# Antibody recognition of a DUF4183 domain

The target was a DUF4183 domain-containing protein from Bacillales, and the sequence used may represent a single domain of it.

Target sequence: MPLSIININVNVTGSSTRFFNILATTLTVADGTTIPATAFLNDSGVAATTFPIVTNGYYNFYVNGVLQEGDSYTISASELTFNTVTGLISAGTPLVVEAVEFVTTT

The binder was an antibody Fv with a heavy chain (HC) and a light chain (LC), each numbered sequentially.

Starting binder: VH: QVQLQQSGPRLVRPSQTLSLTCAISGDSVSPTSNRWSWIRQSPSRGLEWLGRTYYRGSWKDDYAVSVKSRITVNPDTSRNQFTLQLNSVTPEDTALYYCARGPPPRYDGGYYFDYWGQGTLVTVSS VL: QSALTQPASVSGSPGQSITISCTGTSSNIGGANIVSWYQQHPDKAPKVLLYEVSKRPSGVSSRFSGSKSGNTASLTISGLQAEDQADYHCSSYDDDLGWVFGGGTKLTVL

Folding the sequences together gives this model.
Amino acid sequence: MPLSIININVNVTGSSTRFFNILATTLTVADGTTIPATAFLNDSGVAATTFPIVTNGYYNFYVNGVLQEGDSYTISASELTFNTVTGLISAGTPLVVEAVEFVTTT
Amino acid sequence: QVQLQQSGPRLVRPSQTLSLTCAISGDSVSPTSNRWSWIRQSPSRGLEWLGRTYYRGSWKDDYAVSVKSRITVNPDTSRNQFTLQLNSVTPEDTALYYCARGPPPRYDGGYYFDYWGQGTLVTVSS
Amino acid sequence: QSALTQPASVSGSPGQSITISCTGTSSNIGGANIVSWYQQHPDKAPKVLLYEVSKRPSGVSSRFSGSKSGNTASLTISGLQAEDQADYHCSSYDDDLGWVFGGGTKLTVL
């Protein structure tokens, strides 16, 4: 009786979901300032309700196109939090939250 | 409506511990991340922030450098209040003591004391 | 010595405008837009007038306005009224000291 080998095909699909806020006014960042997800627009220019929960992947946060260090912020479904940072972000500065998720299928 | 109601002794002897309580109504001490501060006022120093406690993932506290070695600010979630303990008091700790709330910092507001207690005049003398 | 410097007193006549200054450092007023102003009548707790330099809480008259330039913040009271006679305190957050206040300014309405 011959042995058969089961074919296992593994596919990895990556997706990127982005959220945009161009600051209307200069933002003070101190003492754990938060910005709600609802202050951001999605890729279609529509206000977000939540940030996606990332289970297999990561978030990126950009200030004026500059990627921020991972420990300088926290993302939850409801909000972005600035951690342990003090300063000003000028009006007109684009803020971008990117959620990157990987899905493995067989 | 949010109200802060203070209680505690008005006379304390030198070297003893000053203890004051701030009872909160219309809000909760823990779930909102509001900052719960003690601020005192004297003719010689004006308003002086002493310290605070707040909840953000865990209980946090910050104390002014001038009193850091002698102060503790504690939340009491079961009684919905927070307390000040100031150890080893001297006559220079004589002041009008306030508790105050600060809302959590947000992109559209924050960074102030929006509700204050009625004030407790504490005299430190023999 | 207060971390923020205010004039000890200012005076004005009804209907005039007055300005109260509050000078700090790059570690507080100059570093971020954390400036708040409080009005205190005799025997009363302070009441916030402005936060984040120029924002007014609901219920505060538009006669109160604020600005900053460099390390100096200013509170302006226009259309001065008798009930404006009080003590005024500025506040900021200092990177090293935490919350700091000015020494206070007594406003007399003549």

The site consisted mostly of strands and loops. Target threonines, including Thr26, Thr28, Thr33 and Thr34, lay alongside the acidic Asp31 and the nonpolar Ile35, Pro36, Ala39 and Leu88. At the start, HC Arg35 and Arg52 formed salt bridges with target Asp31, CDR-H3 ran along the Thr34 strand, and CDR-L1 met Thr28 and Leu88.

All structures and binding changes were computed rather than measured. Each variant was built from, and compared with, the best design so far, called the reference.

## 1. HC R106Y and Y107V

The HC R106Y/Y107V variant was predicted to bind far less strongly. In CDR-H3, Arg106 had only grazed the target, whereas Tyr107 had rested on target Ile35, Pro36 and Ala39 and made a main-chain hydrogen bond with Thr34. The variant could not be placed reliably. Valine may have been too short for that nonpolar patch, although neither mutation was tested alone.

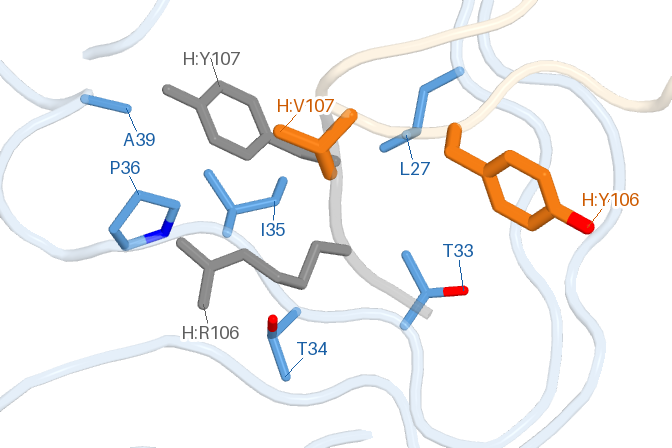
HC R106Y and Y107V, with old side chains in gray, new ones in orange, and target residues including Thr34, Ile35 and Pro36 in blue. These views use one predicted model apiece and draw its polar contacts as dashes; the text follows the consensus of the predictions, so the two can differ.

## 2. HC R35A and Y107K

HC R35A with Y107K made modelled binding far worse, and no dependable complex emerged. Arg35, in CDR-H1, had engaged both the carboxylate and the backbone of target Asp31, which an alanine side chain cannot do. Lysine at HC 107 substituted a flexible, charged chain for a ring facing nonpolar surface. Either loss could have contributed.

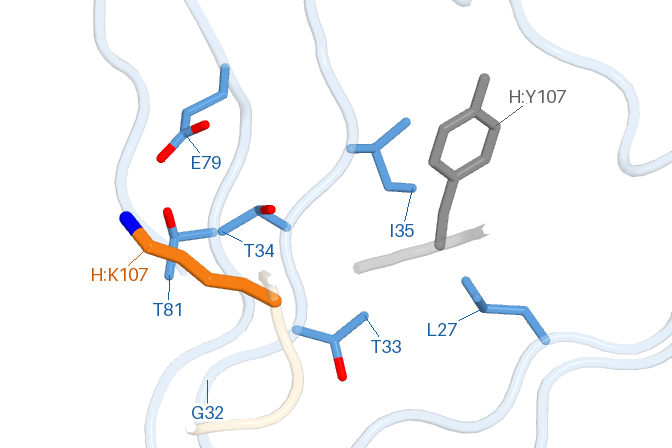
HC Y107K, superimposed on the reference pose, near target Leu27, Thr34 and Ile35.

## 3. LC I34H and D95Q

With LC I34H and D95Q introduced, predicted affinity rose, and the variant became the reference. Ile34 in CDR-L1 had simply leaned on target Thr28; histidine kept that contact and added a hydrogen bond, suiting threonine's partly polar character. In CDR-L3, Asp95 had skimmed target Thr86, whereas the longer, neutral glutamine lay against Leu88.

Contacts around target Asp31 also shifted. The salt bridges from HC Arg35 and Arg52 and the packing from HC Pro105 disappeared, while HC Tyr54 and Arg56 settled against it, Tyr54 adding a hydrogen bond. The gain could not be assigned to any one change.

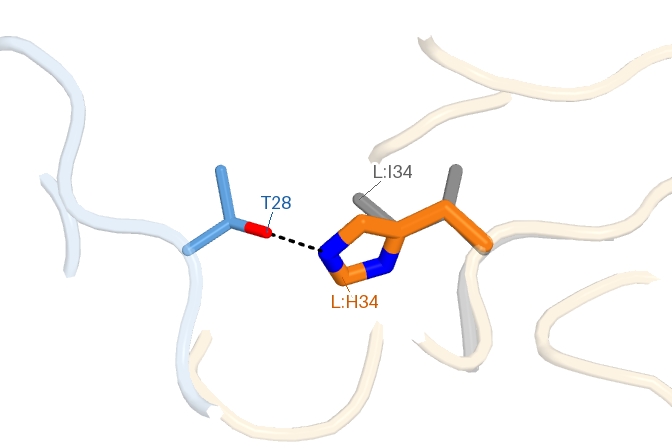
LC I34H beside target Thr28, with the previous binder superimposed on the new pose.

## 4. HC R56Y and K60Y

The HC R56Y/K60Y variant was expected to bind much more weakly. Both CDR-H2 residues had formed salt bridges with target Asp31, and Arg56 had also contacted target Gly32 and hydrogen-bonded to Asn83. The new binding geometry was uncertain, but exchanging two positive charges for bulky neutral rings plausibly suited this acidic loop poorly.

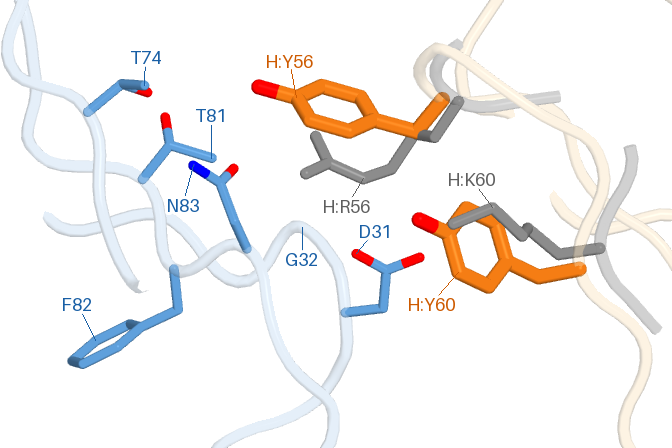
HC R56Y and K60Y, overlaid on the reference pose, near target Asp31, Gly32 and Asn83.

## 5. HC P105N and Y111S

Together, HC P105N and Y111S made the Fv a far poorer predicted binder. In CDR-H3, Pro105 had sat against target Thr33 and shared a backbone hydrogen bond with Thr34, while Tyr111 had covered target Thr28. No trustworthy arrangement was found. Losing proline may have loosened the loop, and serine offered little of tyrosine's surface.

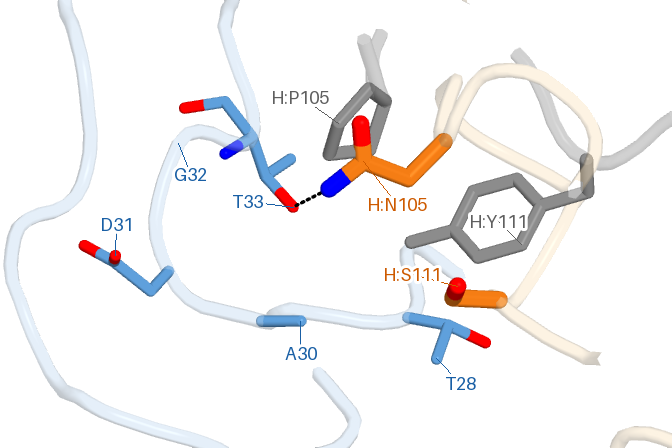
HC P105N and Y111S with target Thr28, Ala30 and Thr33.

## 6. LC N28D

With LC N28D in place, computed affinity held roughly steady, and the reference was retained. Neither asparagine nor aspartate at this CDR-L1 position made a lasting contact with the target, so the added charge apparently had little to act on.

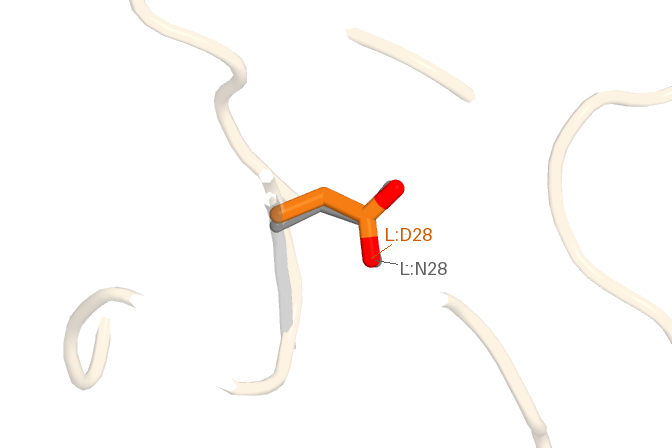
LC N28D, with no target residue near enough to be drawn.

## 7. HC R106L and Y111T

The HC R106L/Y111T variant bound far less strongly in the model, which gave it no reliable orientation. HC Arg106 had merely brushed target Thr33, Thr34 and Pro36, whereas HC Tyr111 had pressed against Thr28. As in variant 5, removal of that ring was a reasonable suspect, but the accompanying mutation prevented a firm attribution.

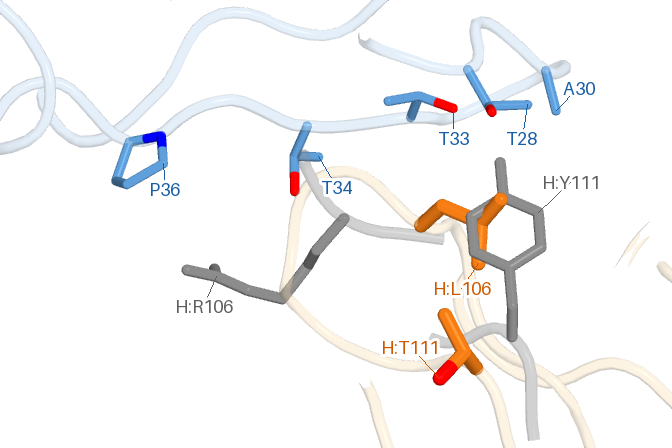
HC R106L and Y111T, overlaid on the reference pose, near target Thr28, Thr33, Thr34 and Pro36.

## 8. HC Y107E and LC Q95S

Combining HC Y107E with LC Q95S made predicted binding much worse. HC Glu107 preserved the backbone hydrogen bond to target Thr34 and touched Leu27 and Ile35, but gave up Pro36 and Ala39. LC Ser95 no longer reached target Leu88. A new salt bridge between HC Arg106 and target Glu79 apparently could not compensate for the packing lost at these two places.

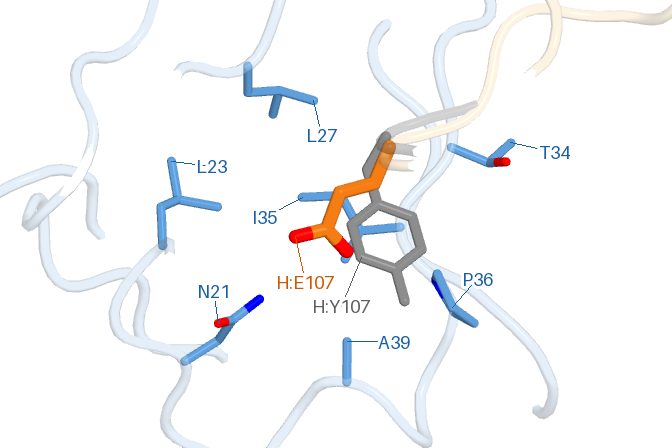
HC Y107E among target Leu27, Thr34, Ile35, Pro36 and Ala39.

## 9. HC P105L and Y107H

With HC P105L and Y107H introduced, modelled affinity fell steeply. Both original residues had hydrogen-bonded through their backbones to target Thr34, and the variant could not be positioned with confidence. Leucine lacks proline's conformational restraint, and histidine is smaller and more polar than tyrosine, so either may have unsettled the loop's fit along the strand.

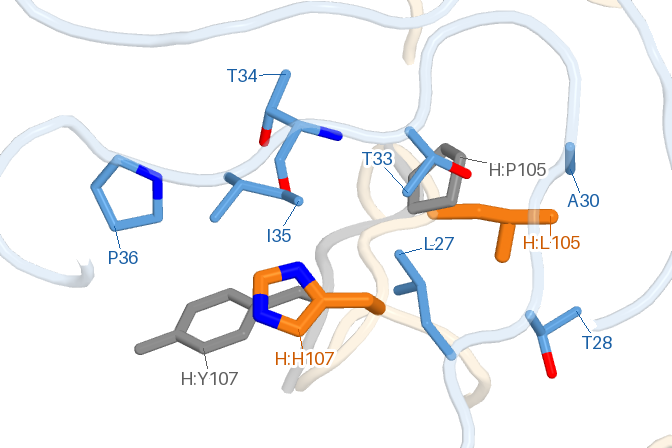
HC P105L and Y107H, superimposed on the reference pose, near target Thr33, Thr34, Ile35 and Pro36.

## 10. HC S58R

The HC S58R variant was predicted to bind about as strongly as the reference and was not carried forward. Neither residue at this CDR-H2 position engaged the target consistently, and HC Tyr54 lost its packing against target Asp31 at no evident cost. Extra positive charge in this loop seemed of little use without a partner.

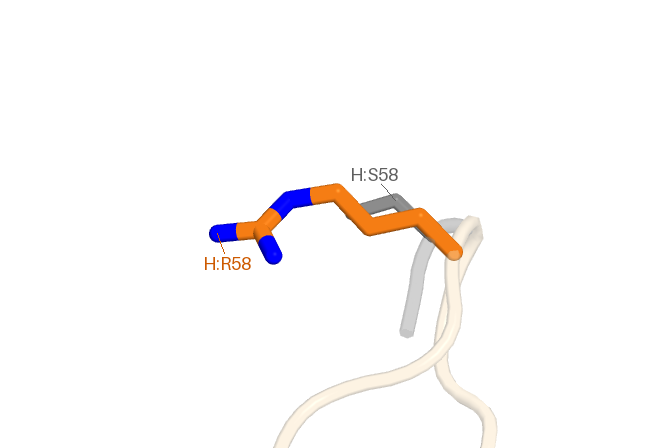
HC S58R, with no target residue within drawing range.

## 11. HC P31S and K60P

HC P31S with K60P improved predicted binding, and both entered the reference. HC position 31, in CDR-H1, had no persistent target contact before or after. HC Pro60 only grazed target Asp31, where lysine had formed a salt bridge, and HC Tyr54 lost its packing on the same residue. The contacts did not explain the gain; altered loop conformation was one possibility.

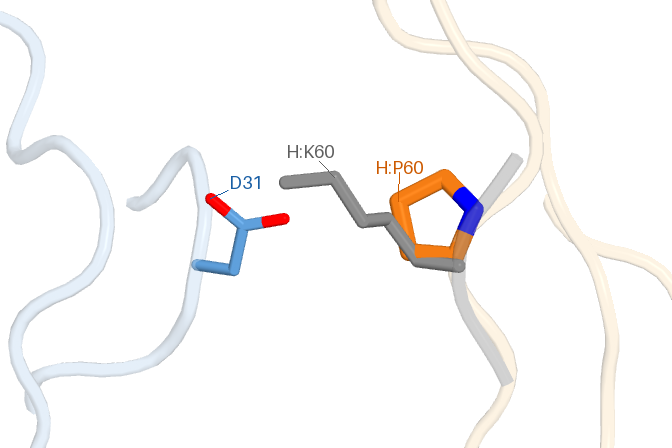
HC K60P beside target Asp31.

## 12. HC Y54K

With HC Y54K alone, computed affinity dropped sharply. Tyr54, in CDR-H2, had hydrogen-bonded to target Asp31. Although lysine could in principle pair with that carboxylate, the variant yielded no credible complex. This suggested that the shape of the ring and the placement of its hydroxyl mattered more here than a complementary charge.

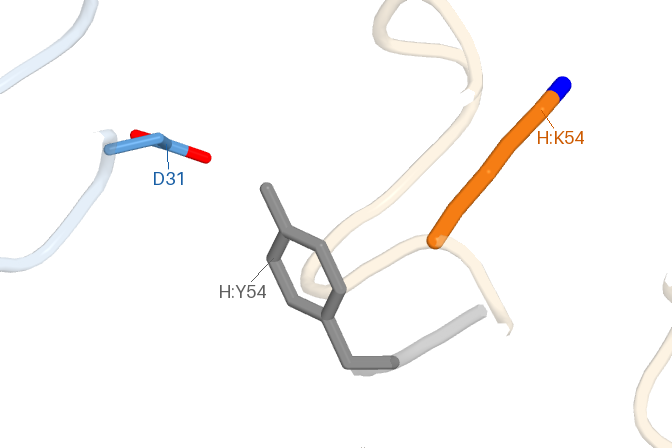
HC Y54K, overlaid on the reference pose, near target Asp31.

## 13. LC A32Y

The LC A32Y variant was expected to bind far less strongly. Ala32 in CDR-L1 had rested against target Thr26. Tyrosine lay instead against target Thr28 and Leu88, and LC Gln95 lost a contact with target Gly87. The rigid ring probably fitted poorly beside Thr26 and disturbed neighboring packing.

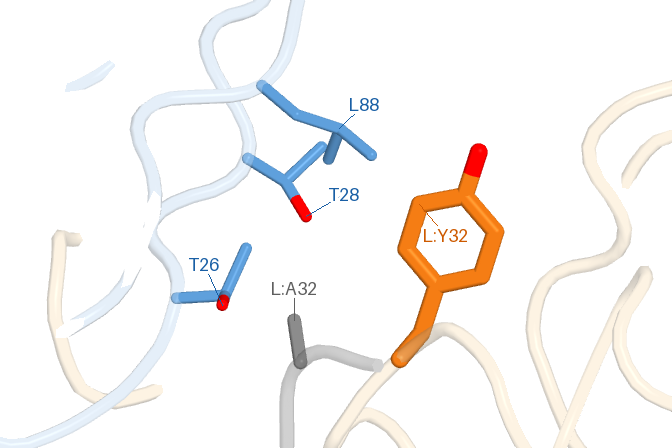
LC A32Y with target Thr26, Thr28 and Leu88.

## 14. LC A32L

LC A32L made the Fv bind better in the model and was added to the reference. Leucine kept alanine's partner, target Thr26. Its larger aliphatic side chain presumably covered that residue more fully, without the redirection seen with tyrosine.

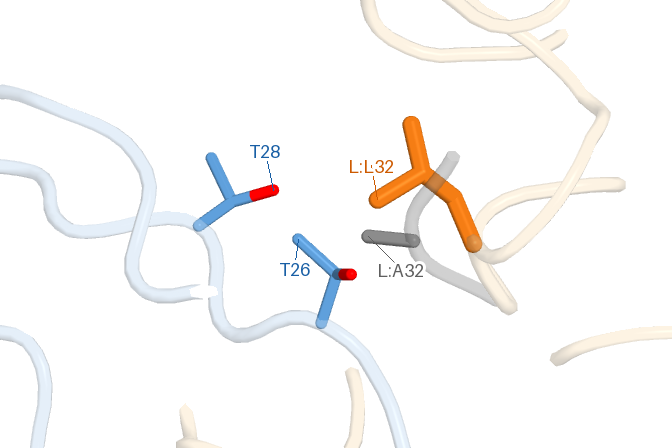
LC A32L beside target Thr26 and Thr28.

## 15. LC G31H

With LC G31H introduced, predicted affinity fell, and the reference stood. This CDR-L1 glycine had made only glancing contact with target Thr25 and Thr26, whereas histidine packed against Thr26. The added contact did not account for the decline; the loop may have depended on glycine's backbone freedom.

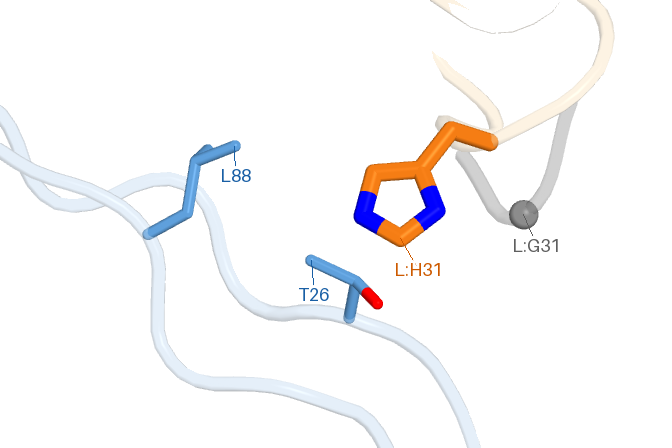
LC G31H with target Thr26 and Leu88.

## The resulting design and the target's preferences

Variant 14 was the best overall, carrying HC P31S and K60P with LC A32L, I34H and D95Q. It was predicted to bind far better than the starting Fv, through a confidently modelled interface.

Final binder: VH: QVQLQQSGPRLVRPSQTLSLTCAISGDSVSSTSNRWSWIRQSPSRGLEWLGRTYYRGSWPDDYAVSVKSRITVNPDTSRNQFTLQLNSVTPEDTALYYCARGPPPRYDGGYYFDYWGQGTLVTVSS VL: QSALTQPASVSGSPGQSITISCTGTSSNIGGLNHVSWYQQHPDKAPKVLLYEVSKRPSGVSSRFSGSKSGNTASLTISGLQAEDQADYHCSSYDQDLGWVFGGGTKLTVL

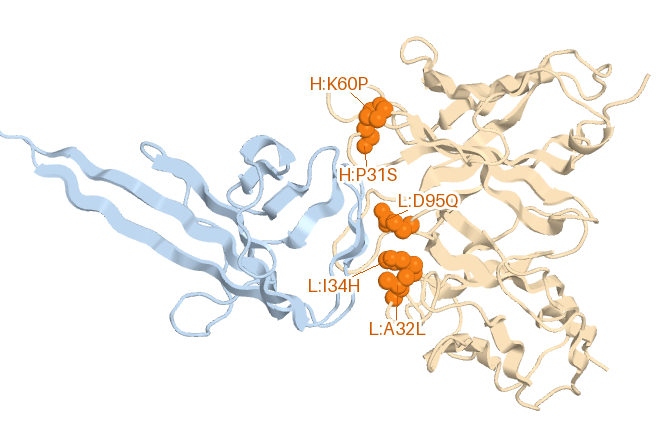
The final complex, with the target in pale blue, the binder in pale orange, and side chains that differ from the start as orange spheres.

The predictions favored a CDR-H3 whose backbone paired with target Thr34, with HC Pro105 against Ala30 and Thr33, HC Tyr107 over Ile35, Pro36 and Ala39, and HC Tyr111 on Thr28. Every variant that replaced this proline or either tyrosine fared far worse, although each carried two mutations.

At target Asp31, they favored well-placed hydrogen-bond donors: HC Arg35 to its backbone, HC Tyr54 alongside, and HC Arg56, which supplied a salt bridge and also reached target Asn83. Charge alone was a poor guide, since lysine could not replace HC Tyr54 and the HC Lys60 salt bridge was dispensable in variant 11.

On the light chain, they favored aliphatic Leu32 against target Thr26 and, tested as a pair, hydrogen-bonding His34 at target Thr28 and neutral Gln95 along target Gly87 and Leu88. LC Tyr93 added packing on Thr28. The mutations to avoid there were LC A32Y and G31H, both of which made new contacts yet lowered predicted affinity.